Designing a minibinder for the phosphocarrier protein HPr

The target is HPr from Actinomycetes: MAERKVSVTSEVGLHARPAATFVQTAAKAPFDVTVAKAGGQPVNAKSILSVLALDVRQGESIVIRADGDGAEELLDQLAQIASAS

The starting binder is: SEFLSEEEMLEVLEELKAEMKRRAKRRIARKIKRLLEEDPEFTDEDAEREIKNFRKDLRNFKRMVRKERHRFKTKKAFRKSVLEAFDRFLEGQ

Computed backbone of the complex, before any changes:
């Protein structure tokens, strides 16, 4: 089980195009990927409805989890998407 | 029948279509008006590009939503989730 805590630095938070890119990237993985706000319940990172409903704003932290071959590389990619500005 | 059928999903999306279109149009119009008033370097060409990008993002959002029906058991739950996510989508525009 790989895990990454990420501070969301995008001005729009994890909304709009960053959220779409995040979900599309997670969806490519052949294993489950979850994302949560710090202290919150994890949701399926492959679902645009679930990710947008988290309502992650700029400056908030998320925890991304995955288990499988290539999970660390995926988490690197997802962290970069969430922290890009 | 445990999860939303394609027909039930399309019915919900058709019911929401006019309202979502109205909210999207209002959101982009307000954004463009604000930028024209507050940013002296924002041009009509910039406005055209913003509208084009917004339409592309909206098409992508709708495409992604169509893949979600299997996560819902009822039209009511799906409708609520789509509207909530759409509000978040619009806030990020």
């Amino acid at each position: 089980m790989a895990e990454r805590k990420v501070s969301v630095t995008s001005e729009v938070g994890l909304h709009a195009r960053p959220a779409a890119t995040f979900v599309q990237t997670a969806a490519k993985a052949p294993f489950d990927v979850t994302v949560a706000k710090a202290g919150g319940q994890p949701v399926n990172a492959k679902s645009i409805l679930s990710v947008l409903a988290l309502d992650v704003r700029q400056g908030e932290s998320i925890v991304i989890r995955a288990d499988g071959d290539g999970a660390e590389e995926l988490l690197d990619q997802l962290a970069q998407i969430a922290s890009a500005s | 029948s445990e999860f939303l059928s394609e027909e039930e999903m399309l019915e919900v999306l058709e019911e929401l279509k006019a309202e979502m279109k109205r909210r999207a149009k209002r959101r982009i119009a307000r954004k463009i008006k604000r930028l024209l008033e507050e940013d002296p370097e924002f041009t009509d060409e910039d406005a055209e590009r913003e509208i084009k990008n917004f339409r592309k993002d909206l098409r992508n959002f709708k495409r992604m939503v169509r893949k979600e029906r299997h996560r819902f058991k009822t039209k009511k739950a799906f409708r609520k989730s789509v509207l909530e996510a759409f509000d978040r989508f619009l806030e990020g525009q």

Every structure and every change in binding described here is a computer prediction, not a measurement.

What happens when the binder takes N53E and M64L? The modelled interaction gets stronger, and this candidate becomes the incumbent, the design to beat. In the binder's second helix, L64 keeps methionine's contacts with the target's A20, Q24 and I48 but gives up V23, while E53 only grazes its R17. The binder's F89 also settles against the target's A16. Leucine's fit or the added negative charge could be responsible.

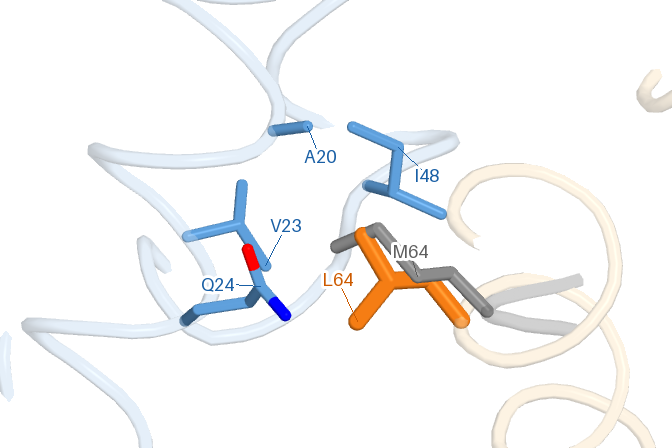
M64L beside the target's A20, V23, Q24 and I48, with the old side chain gray, the new one orange and target residues blue. These views use one predicted model apiece and draw its polar contacts as dashes; the text counts only contacts that most of the models share.

How do D57E and N60H fare in the same helix? They bring a large predicted loss. E57 retains the salt bridge to the target's R17, and H60 leans on its Q24, which the binder's L64 no longer touches. The histidine may crowd that spot, or the longer acid may fit poorly.

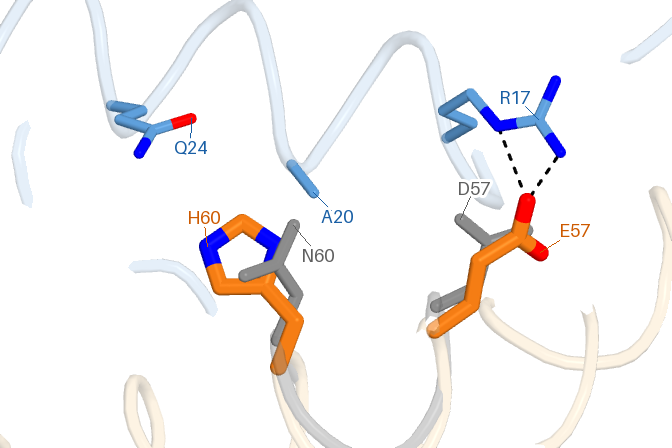
N60H and D57E with the target's R17, A20 and Q24.

What about A85W and E91F, in the third helix? The candidate ranks far lower, and the model cannot place it reliably. A85 lay against the target's L49 and L52, where tryptophan probably lacks room. Phenylalanine also cannot replace E91's salt bridge to the target's R57.

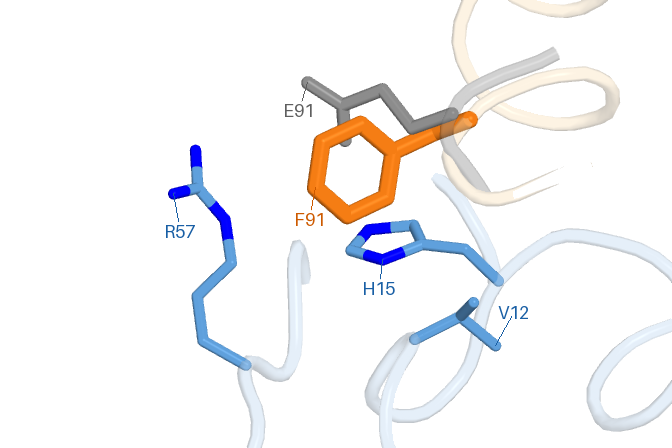
E91F near the target's V12, H15 and R57.

What does N60Q with F89L do? It makes binding much less likely, by the model. Q60 gains a hydrogen bond to the target's Q24, while L89 still touches its A16 but loses a backbone hydrogen bond there. The smaller leucine may fill this site less well, though neither mutation is tested alone.

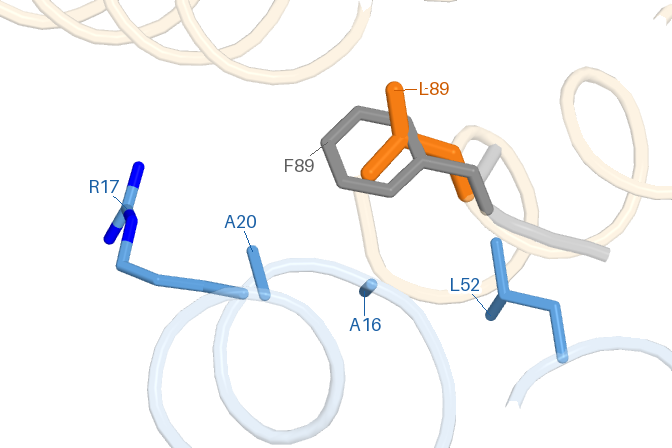
F89L with the target's A16, R17, A20 and L52.

And the pair R71Y and R88W? The modelled interaction gets far weaker. The binder's R71 had hydrogen-bonded to the target's S50, and R88 to the backbone of its L52 and A53. Now the binder docks differently, with Y71 by the target's V12 and H15, and W88 on its V23, Q24, A27 and I48. The rings seem ill suited to the original arrangement.

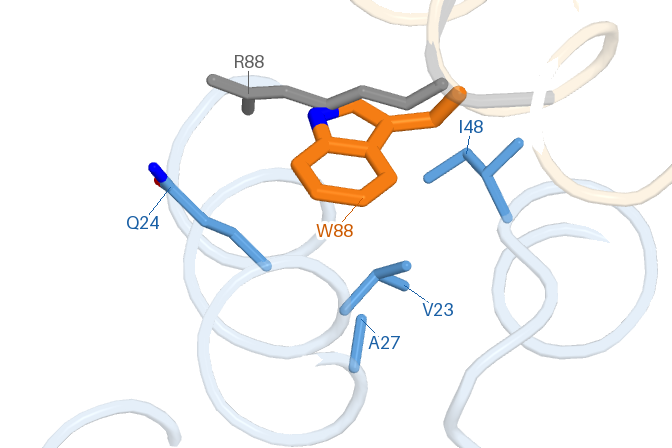
R88W with the target's V23, Q24, A27 and I48, the old binder laid onto the new pose.

Where do E68D and R88L lead? To a predicted gain, and both are kept. From a binder loop, the shorter D68 preserves hydrogen bonds to the target's S47 and the backbone of I48 and L49, a natural role for an acid at the start of a helix. L88 trades arginine's hydrogen bonds for contact with the target's H15 and stays against L52. It also removes a positive charge near the target's R57, which may help.

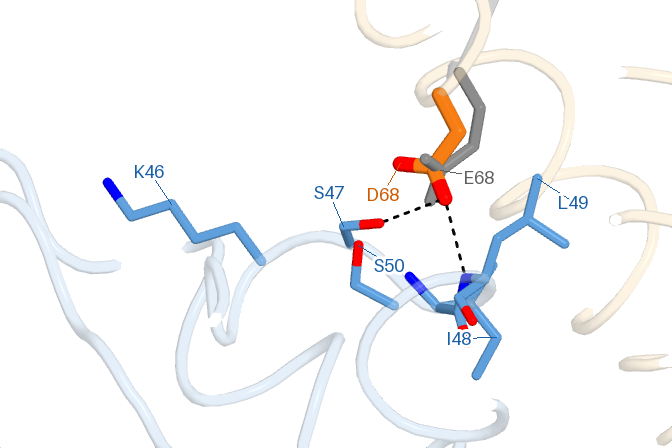
E68D beside the target's K46, S47, I48, L49 and S50.

What if those positions change again, to D68S and L88W? The candidate ranks far below the incumbent and has no dependable docking arrangement. Serine lacks the charge and reach of the aspartate that held the target's S47 to L49, and tryptophan may be too large beside its H15 and L52.

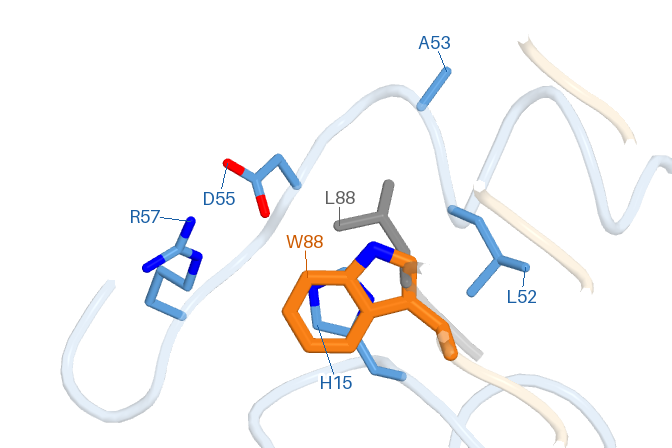
L88W among the target's H15, L52, A53, D55 and R57.

How does the model judge D57N with R71K? As very harmful. K71 keeps the hydrogen bond to the target's S50. The neutral N57 still touches its R17 but cannot form the salt bridge, and the binder's Q93 loses a hydrogen bond to that arginine's backbone. The missing charge is the likelier cause.

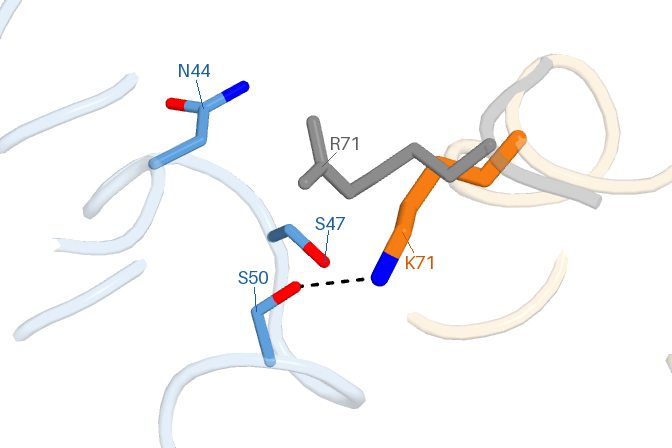
R71K near the target's N44, S47 and S50.

What comes of E53D and A85V? The candidate ranks lower. D53, like E53, hardly reaches the target's R17. V85 adds the target's A53 to its contacts with L49 and L52, but the binder's L88 loses L52 and Q93 loses its hydrogen bond to R17. Even valine's modest bulk may nudge the helix out of place.

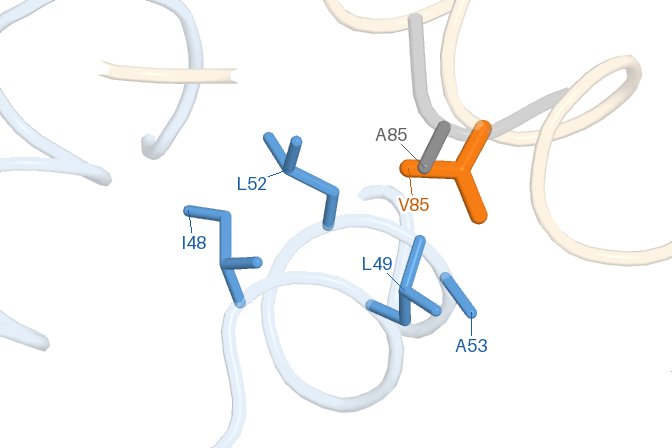
A85V against the target's I48, L49, L52 and A53.

What is the effect of D57T and F89L? A steep predicted loss. Threonine gives up the salt bridge to the target's R17, while L89 stays against its A16 and L52. Although the binder's E53 and V65 gain contacts, L64 slips off the target's A20 and Q24, and D68 loses its bond to the I48 backbone. This again suggests that D57 helps seat the second helix.

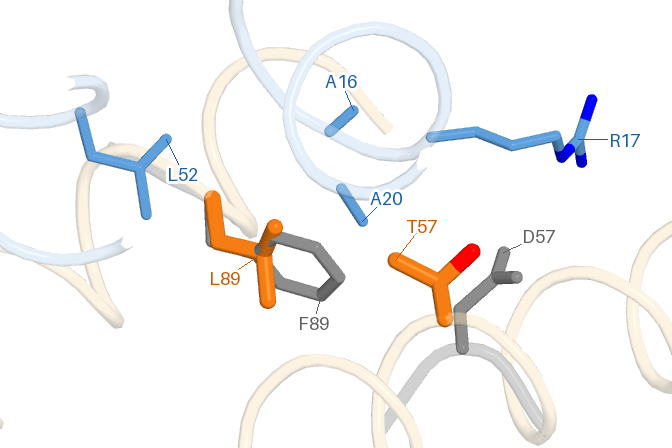
F89L and D57T with the target's A16, R17, A20 and L52.

How about D68N with F78N? By the model, this candidate is far less likely to bind, and its position on the target is uncertain. Asparagine keeps the shape of D68 without its charge, probably loosening the hold on the target's S47 to L49. At binder position 78, a polar group replaces a ring that covered the target's hydrophobic L49.

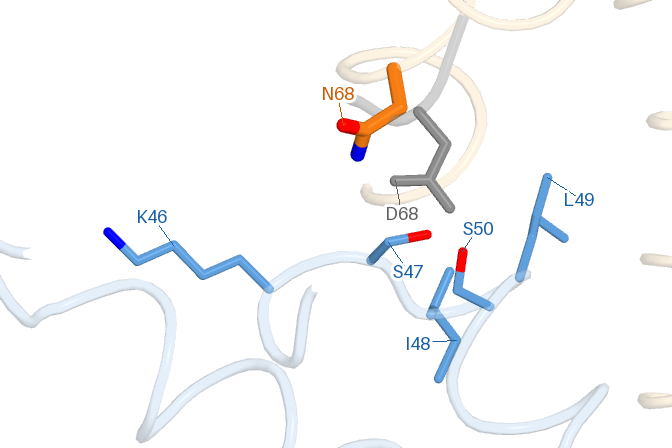
D68N by the target's K46 to S50, the variant laid onto the earlier design's pose.

What follows from F72Y and Q93V? The pair is predicted to be helpful and joins the incumbent. In the binder's loop, Y72 rests on the target's L49 just as phenylalanine did. At the chain's end, V93 only brushes the target's A16 and drops the hydrogen bond to R17. These contacts do not explain the gain.

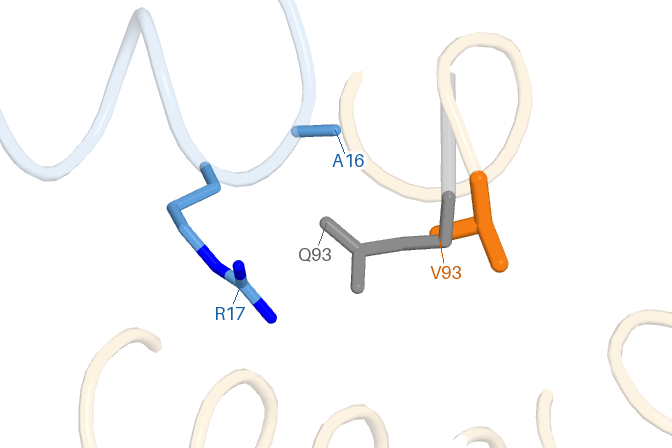
Q93V near the target's A16 and R17.

What difference do V65A and R71L make? Very little in the ranking, so the incumbent stays. Either residue at binder position 65 only skims the target's I48 and L49. R71 has no steady contact in the incumbent, and L71 merely approaches the target's S47 and S50. Both positions appear peripheral here.

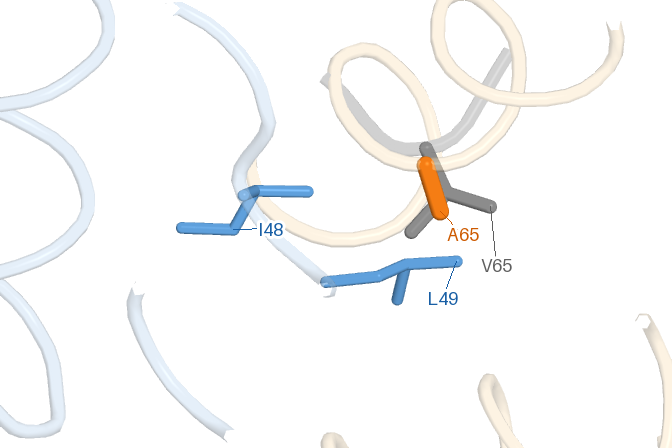
V65A beside the target's I48 and L49.

What do L64Q and G92S bring? A much weaker modelled interaction. Q64 hydrogen-bonds to the backbone of the target's A20 but puts a polar group against its hydrophobic V23 and I48. S92 presses on the target's V12 and H15, which glycine scarcely met. The binder's N60 and F89 lose hydrogen bonds and L88 leaves the target's L52, suggesting that both helices are disturbed.

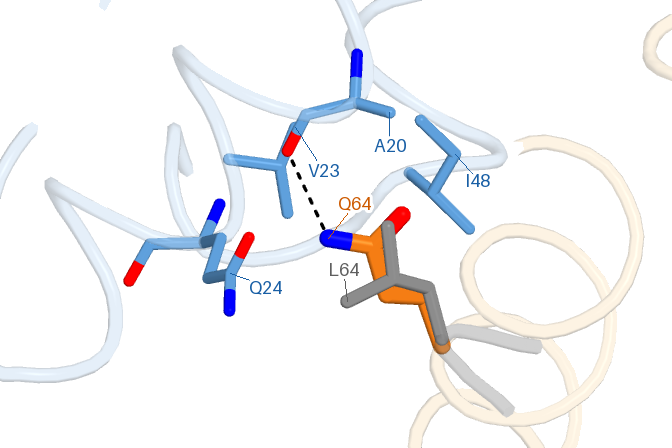
L64Q with the target's A20, V23, Q24 and I48.

How does V65A do when paired with R79K? The pair is predicted to be harmless but no improvement, and is not kept. A65 again stays at the fringe of the target's I48 and L49, and neither residue at binder position 79 makes a lasting contact.

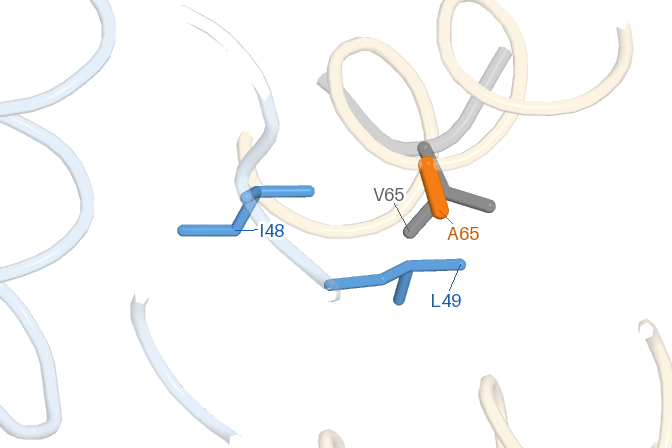
V65A next to the target's I48 and L49.

What happens with S81V and A85F? The candidate ranks far lower, with no trustworthy placement. The binder's S81 only grazed the target's L49, whereas A85 sat directly against L49 and L52. As with tryptophan, a ring there probably holds the surfaces apart.

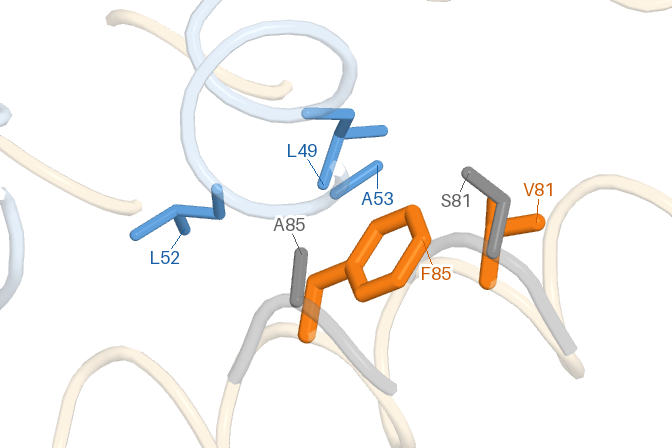
A85F and S81V by the target's L49, L52 and A53.

Which design comes out best? The one carrying N53E, M64L, E68D, F72Y, R88L and Q93V, which ranks far above the start and has a confidently predicted interface.

Its sequence is: SEFLSEEEMLEVLEELKAEMKRRAKRRIARKIKRLLEEDPEFTDEDAEREIKEFRKDLRNFKRLVRKDRHRYKTKKAFRKSVLEAFDLFLEGV

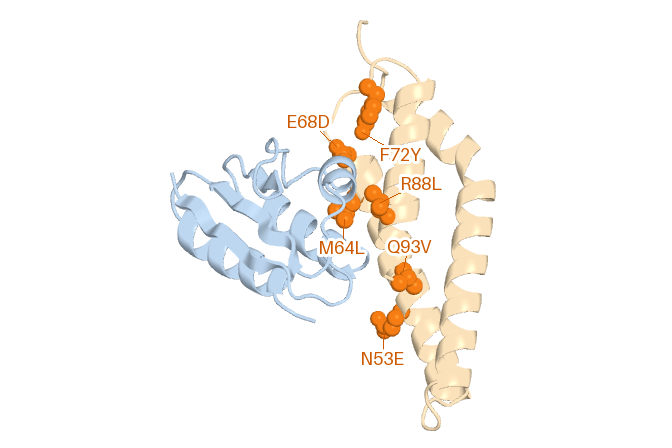
The final complex, with the target pale blue, the binder pale orange and side chains that differ from the start as orange spheres.

So what does this target want? The predictions favor hydrophobic cover for its I48, L49 and L52, supplied by the binder's F61, L64, Y72, F78, V82, L88 and F89 around a small A85. They also favor well-placed acids: binder E53 and D57 for the target's R17, D68 for its S47 and the neighboring backbone, and E91 for its R57. The binder's N60 adds a hydrogen bond to the target's Q24.

Mutations came in pairs, so individual blame is inferred. Still, the predictions argue against enlarging binder position 85, putting tryptophan at 88, shrinking F89, placing polar residues at 64 or 78, and removing the charge at 57 or 68.